Scientist: A tyrosine on a loop, beside a site built mostly from helices, stands out on this target, an HTH iclR-type domain-containing protein from Lysobacter.

The target sequence is: MAGAVMTSDLRRFVVAKIHSVPMLEALLLLRSRDDGWATGELAARLYLPESRVRQLLGELCHERLATMDGDRARYAPTSADVEQIVDALAATYSRHVVAVTELIHSGVGRQARDFADAFVLRRDE

The starting 90-residue minibinder is: GEEQIIELIEVLMERMENNPNLRPFYDRFDKIAKKIKKGEFDEEVIRDLYKIIKEIQKNPPFEEDVEYVKQLIIRLIAFLKEKRRERRRR

In silico complex, binder last:
């Protein structure tokens, strides 16, 4: 992999599944603890409102990376393949933080939200 | 390593300078960044970074770039804490 910060599989996973840097940080916190996180704990750790964290947890559940039991969230990859990709993401993030965060922040999901937020402004001026 | 810390600082400074809602923190962050680049990141430096995060949190415009910058500062703190631990190991 020339210039290989990320494999093609990892890049595709990130572009398809990880919608924001706070979502990634939440995912990695869930991964770090077997017994899960209460929503308020996660909000305090991320310095985000609980409503934003509930949105992030909803996104993680939608992407089948987490489950909710009441107010408690747990890391829940659906397969060993997903678990391996998330492990590779965690390792890559620790070594190449800006490459990962810029891929996420300027990716397809971010562009869609930026377009909606900046609808009054032209994107391609 | 140190390259990641420098790279993160550069992204943070560009974002703070170019976003009106973050621009008020630019000069304070720049002073902290100069200390970090010299290898000076004691507990006071860490505390000062948390203070910026808390001030952003108190009066945030809730926009993605502000949220992004806040999360990058948190990640910077994590790297600095790890570097401090490495300095204490045999």
């Amino acid at each position: 992999m020339a210039g290989a910060v990320m494999t093609s599989d990892l890049r595709r996973f990130v572009v398809a599944k990880i919608h924001s840097v706070p979502m990634l940080e939440a995912l990695l916190l869930l991964r770090s603890r077997d017994d899960g996180w209460a929503t308020g704990e996660l909000a305090a750790r991320l310095y985000l409102p609980e409503s934003r964290v509930r949105q992030l947890l909803g996104e993680l559940c939608h992407e089948r990376l987490a489950t909710m039991d009441g107010d408690r969230a747990r890391y829940a990859p659906t397969s060993a393949d997903v678990e391996q990709i998330v492990d590779a993401l965690a390792a890559t993030y620790s070594r190449h933080v800006v490459a990962v965060t810029e891929l996420i922040h300027s990716g397809v999901g971010r562009q869609a939200r930026d377009f909606a937020d900046a609808f009054v402004l032209r994107r391609d001026e | 390593g140190e390259e990641q810390i420098i790279e993160l600082i550069e992204v943070l400074m560009e974002r703070m300078e170019n976003n009106p809602n973050l621009r008020p923190f630019y000069d304070r962050f720049d002073k902290i960044a100069k200390k970090i680049k010299k290898g000076e990141f004691d507990e006071e430096v860490i505390r000062d970074l948390y203070k910026i995060i808390k001030e952003i949190q108190k009066n945030p415009p809730f926009e993605e770039d502000v949220e992004y910058v806040k999360q990058l500062i948190i990640r910077l703190i994590a790297f600095l804490k790890e570097k401090r631990r490495e300095r204490r190991r045999r």

Colleague: That is the target's Tyr47. Every structure and binding outcome here comes from computer modelling, with nothing measured.

Scientist: In the binder's first helix, Leu8 rests on target Val97 and Val11 on target Val98. Will Leu8Ile/Val11Lys let the binder engage the target more strongly?

Colleague: No, far less strongly, by prediction, and no reliable binding arrangement emerges. Isoleucine stays hydrophobic, so I suspect the charged lysine facing a valine, though the mutations come together. The starting design remains the parent sequence.

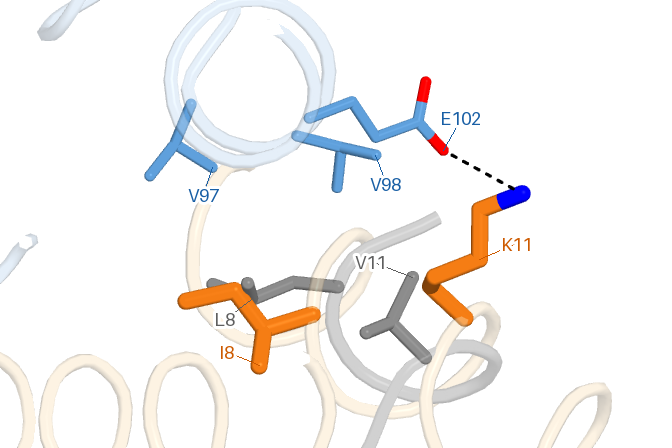
Leu8Ile/Val11Lys near target Val97, Val98 and Glu102, with old side chains gray, new ones orange and target residues blue. Dashes in these pictures mark polar contacts in a single prediction; the description keeps to bonds found in a majority of the models.

Scientist: Binder Gln4 hydrogen-bonds to the target backbone from Ser94 through Val97, and Glu7 lies against target Val98. If we swap in Gln4Leu/Glu7Val, does the hold change?

Colleague: Yes, the predicted hold is much weaker, with no trustworthy placement. Leucine's side chain cannot make those hydrogen bonds, a plausible cost, although Glu7Val may contribute.

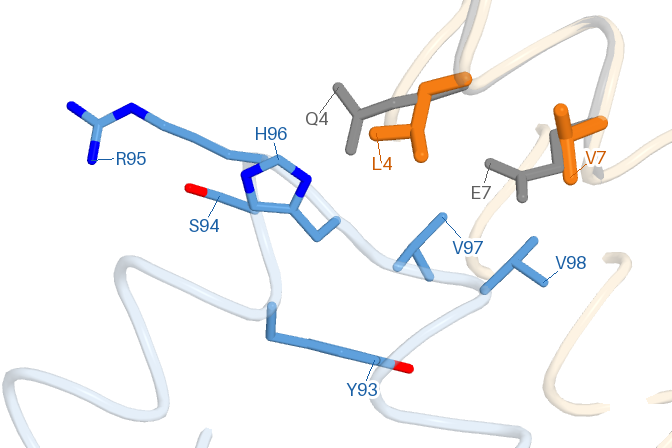
Gln4Leu/Glu7Val overlaid on the parent's pose, beside target Tyr93 through Val98.

Scientist: Binder Glu7 and Leu8 cover target Val98 and Val97. Which way does Glu7Lys/Leu8Asp shift affinity?

Colleague: Sharply downward, the model suggests, leaving the docking uncertain. Aspartate puts a charge against a hydrophobic surface, which probably costs hydration without compensation. The charge reversal at 7 could also matter.

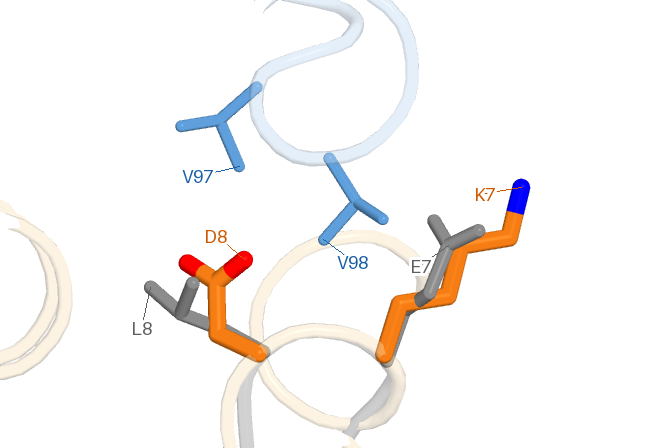
Glu7Lys/Leu8Asp overlaid on the parent's pose, near target Val97 and Val98.

Scientist: In helix 4, binder Glu67 touches target Pro22 and Leu48 and forms a salt bridge with Arg52. Binder Gln71 touches Pro22 and hydrogen-bonds to the Leu46 backbone. Does Glu67Trp/Gln71Glu reduce affinity?

Colleague: Yes, predicted affinity falls greatly, and no convincing complex forms. Tryptophan cannot keep the salt bridge, and glutamate at 71 might be repelled by target Glu25.

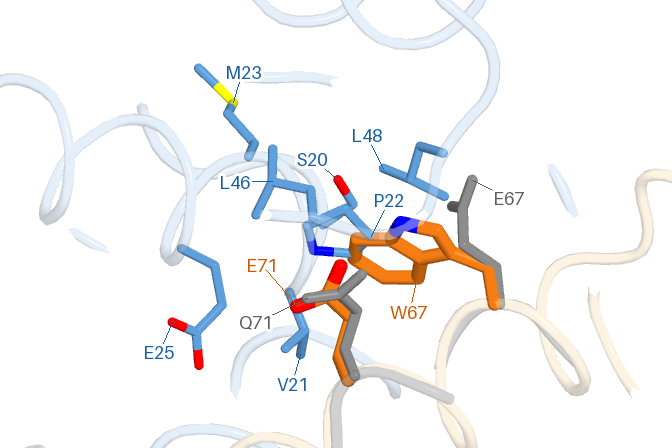
Glu67Trp/Gln71Glu overlaid on the parent's pose, near target Pro22, Glu25, Leu46 and Leu48.

Scientist: Take binder Gln71 again, by target Pro22 and Leu46, along with Phe79, which leans on target Val97. How would Gln71Met/Phe79Gln change the interaction?

Colleague: It is predicted to strengthen it, so this variant becomes the parent sequence. Met71 gives up the backbone hydrogen bond but nestles against target Val21, Pro22, Glu25 and Leu48. Gln79 keeps the Val97 contact and hydrogen-bonds to the Ser94 backbone, while binder Ile74 gains target Leu46. A flexible nonpolar chain seems to suit the largely hydrophobic hollow, but either mutation could be responsible.

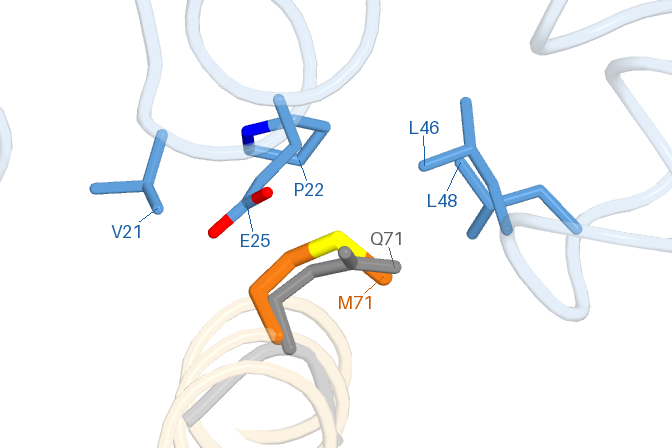
Gln71Met among target Val21, Pro22, Glu25, Leu46 and Leu48.

Scientist: Binder Gln57, in helix 3, meets target Tyr47. Binder Glu64 now touches target His105 and pairs with Arg110. Will Gln57Met/Glu64Ser bind more strongly?

Colleague: No, modelled binding is weaker, so the parent sequence stays. Met57 only grazes target Tyr47 and Leu48, and Ser64 scarcely reaches His105. Binder Tyr68 gains a hydrogen bond to target Glu102, apparently too little to offset the lost packing and salt bridge.

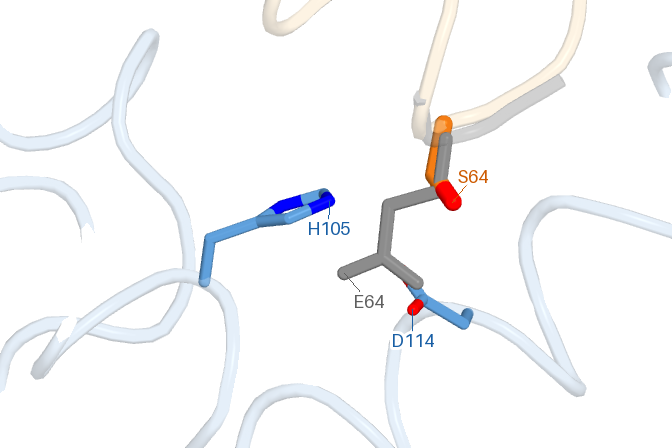
Glu64Ser near target His105 and Asp114, with the parent superposed on the variant's pose.

Scientist: Binder Leu72 sits on target Thr101, and Gln79 meets Ser94 and Val97. With Leu72Phe/Gln79Phe, does the binder hold on differently?

Colleague: Yes, it is expected to lose much of its hold. It docks differently, with Phe72 against target Tyr47, Phe119 and Leu121, and Phe79 against Phe115. Since Phe79 fits the original arrangement in the starting design, I suspect the ring at 72 is too bulky.

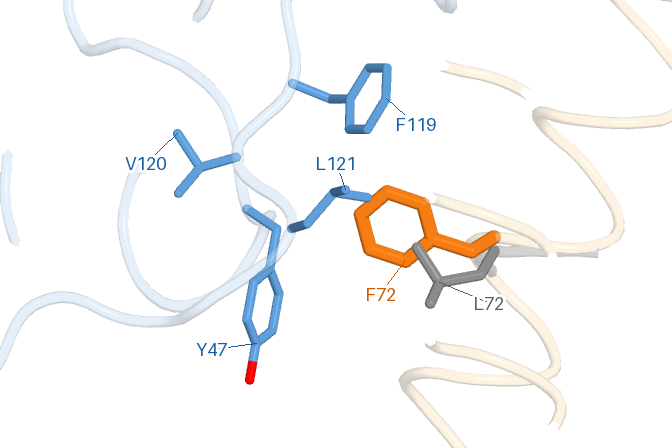
Leu72Phe near target Tyr47, Phe119 and Leu121, with the parent superposed on the variant's pose.

Scientist: Binder Ile53 contacts target Tyr47. Binder Arg75 forms a salt bridge with target Glu25 and lies along Tyr93 and Val97. Where does Ile53Ser/Arg75Lys move affinity?

Colleague: Far downward in the prediction, without a dependable binding mode. Serine offers the tyrosine little surface, and lysine keeps the charge but lacks arginine's broad, flat tip. Either loss might explain it.

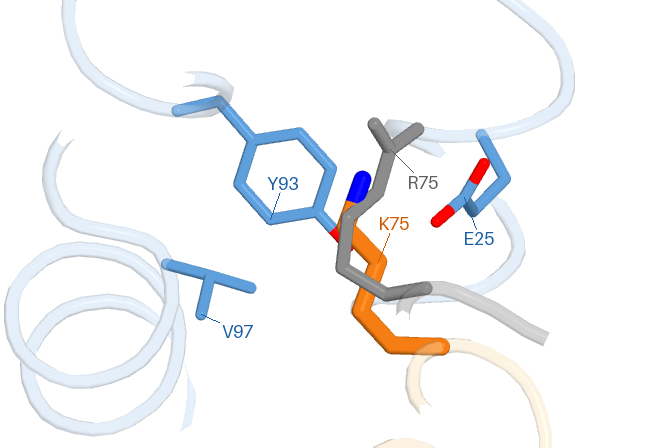
Arg75Lys beside target Glu25, Tyr93 and Val97.

Scientist: Binder Glu7 touches target Val98, and Glu67 meets Pro22, Leu48 and Arg52. Does Glu7Lys/Glu67Trp reduce affinity?

Colleague: Yes, computed affinity drops steeply, and the model cannot place the binder with confidence. Losing the Arg52 salt bridge is again plausible, but neither mutation appears alone, so their effects stay entangled.

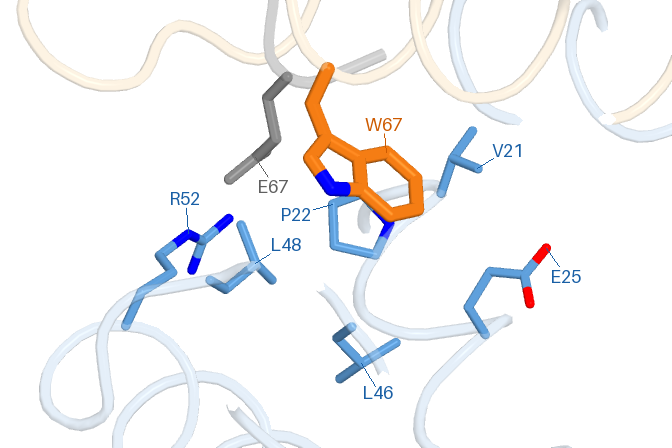
Glu67Trp near target Pro22, Leu48 and Arg52.

Scientist: Binder Arg15 just brushes target His105, while Met71 fills the hollow around target Pro22. How would Arg15His/Met71Tyr change the interaction?

Colleague: It would weaken it greatly, according to the model. His15 remains marginal. Tyr71 touches target Val21, Pro22, Glu25 and Leu46 and hydrogen-bonds to the Leu46 backbone, but misses Leu48. Binder Gln57 gains a hydrogen bond to the Tyr47 backbone, while binder Lys54 loses Tyr47 and Ile74 loses Leu46. The rigid ring may displace its neighbours.

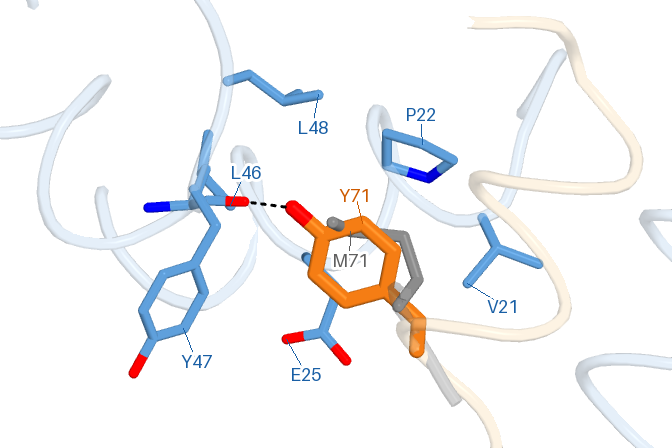
Met71Tyr among target Val21, Pro22, Glu25 and Leu46 through Leu48.

Scientist: Binder Leu8 now spans target Val97 and Val98, and Glu64 meets His105 and Arg110. Will Leu8Ala/Glu64Met engage more strongly?

Colleague: No, predicted engagement is much weaker, with no credible arrangement. Alanine is probably too small to cover the valines, and methionine cannot pair with the arginine's charge.

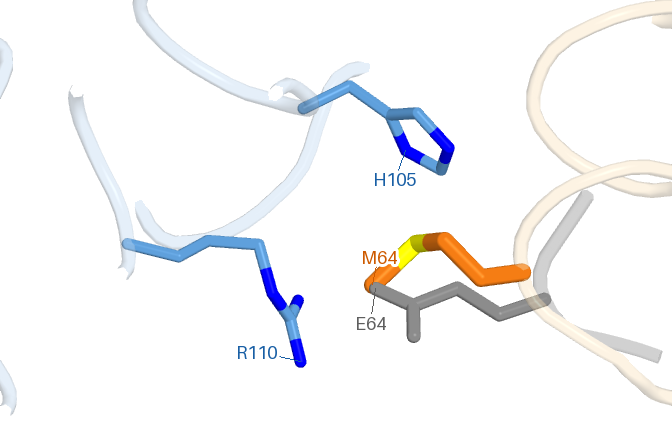
Glu64Met overlaid on the parent's pose, near target His105 and Arg110.

Scientist: Consider binder Glu7 on target Val98 again, and Glu67 by Pro22, Leu48 and Arg52. Does swapping in Glu7Asp/Glu67Asp alter the hold?

Colleague: Yes, the modelled hold loosens greatly. Asp7 still touches Val98 and Asp67 keeps the Arg52 salt bridge, but the packing against Pro22 and Leu48 disappears. That suggests glutamate's extra carbon matters at 67, beyond its charge.

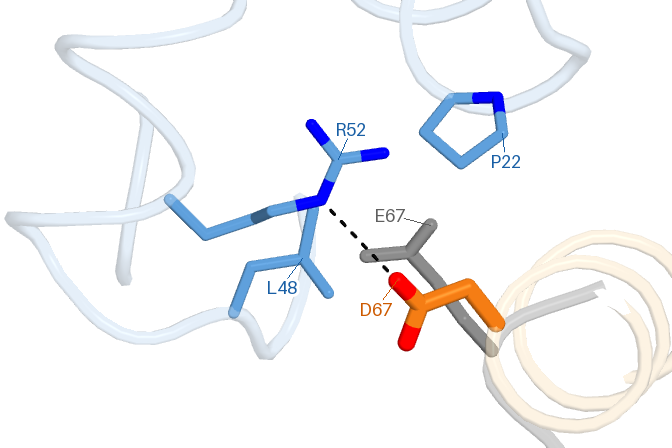
Glu67Asp beside target Pro22, Leu48 and Arg52.

Scientist: Binder Lys51 has no consistent target contact, and Lys70 hydrogen-bonds to the backbone of target Tyr47. Which direction does Lys51Ala/Lys70Ile take affinity?

Colleague: Upward, by prediction, and this becomes the parent sequence. Ala51 makes no lasting contact either, Ile70 only skims target Leu46 and Tyr47, and binder Met71 gains Leu46. The contacts don't clearly explain the improvement.

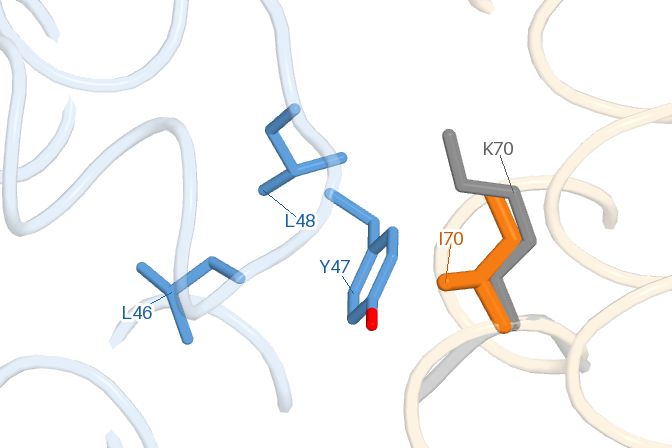
Lys70Ile near target Leu46, Tyr47 and Leu48.

Scientist: Binder Tyr50 rests against target Tyr47, and Tyr68 against Val21, Thr101 and His105. Does Tyr50Ile/Tyr68Lys reduce affinity?

Colleague: Yes, the predicted reduction is large. Ile50 hardly reaches Tyr47, and Lys68 keeps only His105, now with a hydrogen bond. Binder Leu8 loses target Val98, Leu72 loses Thr101, and Asp65 loses its hydrogen bond to His105. The ring at 68 may brace this whole region, though its effect isn't isolated.

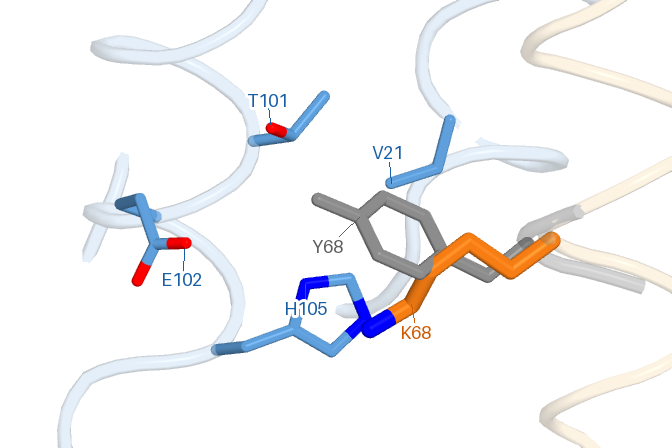
Tyr68Lys near target Val21, Thr101, Glu102 and His105.

Scientist: Binder Met71 touches target Val21, Pro22, Glu25, Leu46 and Leu48, and Leu72 touches Thr101. How would Met71Gln/Leu72Tyr affect the interaction?

Colleague: It is expected to weaken it greatly. Gln71 regains the Leu46 backbone hydrogen bond but packs only against Pro22 and Glu25. Tyr72 touches Val21 and hydrogen-bonds to Thr101, and binder Tyr68 reaches Pro22. However, binder Gln4 loses its hydrogen bonds to the Arg95 and Val97 backbone, and Leu8 loses Val98. The larger residue at 72 may pry helix 1 away.

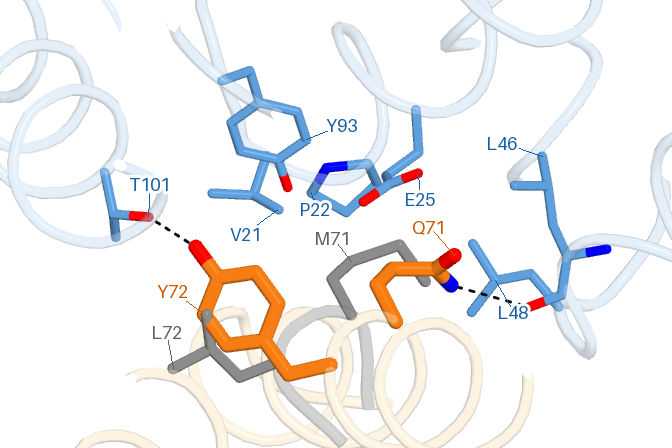
Met71Gln/Leu72Tyr near target Val21, Pro22, Glu25, Leu46 and Thr101.

Scientist: In the parent sequence, binder Leu8 contacts target Val98 and Tyr50 contacts Tyr47. Will Leu8Ile/Tyr50Arg engage more strongly?

Colleague: Yes, predicted binding is stronger, and the variant is carried forward. Ile8 settles against Val97, as does binder Gln4, while Arg50 has little contact with Tyr47 and binder Leu72 loses Thr101. These shifts don't fully explain the gain. They do suggest that the ring at 50 is dispensable, and Ile8 working here points to Val11Lys as the earlier problem.

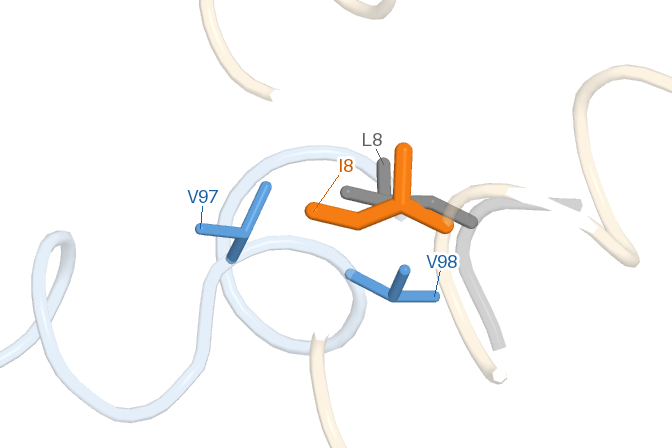
Leu8Ile beside target Val97 and Val98.

Scientist: Which design is best overall?

Colleague: That last variant, which carries Leu8Ile/Tyr50Arg/Lys51Ala/Lys70Ile/Gln71Met/Phe79Gln. Its interface is confidently modelled, and it is predicted to bind far better than the starting design.

Its sequence is: GEEQIIEIIEVLMERMENNPNLRPFYDRFDKIAKKIKKGEFDEEVIRDLRAIIKEIQKNPPFEEDVEYVIMLIIRLIAQLKEKRRERRRR

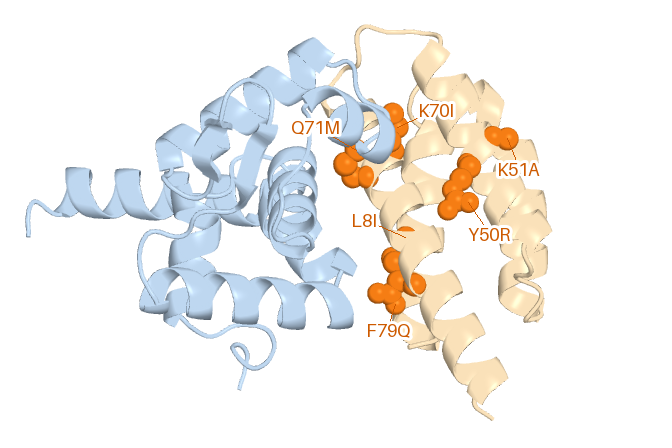
The final complex, with the target pale blue, the binder pale orange and side chains that differ from the start as orange spheres.

Scientist: So what does this target want from a binder?

Colleague: The mutations come in pairs, so single positions are inferences. In helix 4, the predictions favor flexible, nonpolar Met71 in the hollow by target Pro22, and aromatic Tyr68 across Val21, Thr101 and His105. They favor Glu67, long enough to pack while pairing with target Arg52, and Arg75 opposite Glu25.

They also favor binder Gln4 and Gln79 hydrogen-bonding to the target backbone around Ser94, branched hydrophobic residues at 8 and 11 over the target's valines, and Ile53, Gln57 and Ile74 around target Tyr47. They argue against charges at 8 or 11, rings at 71 or 72, and shorter side chains at 8, 53, 64 or 67.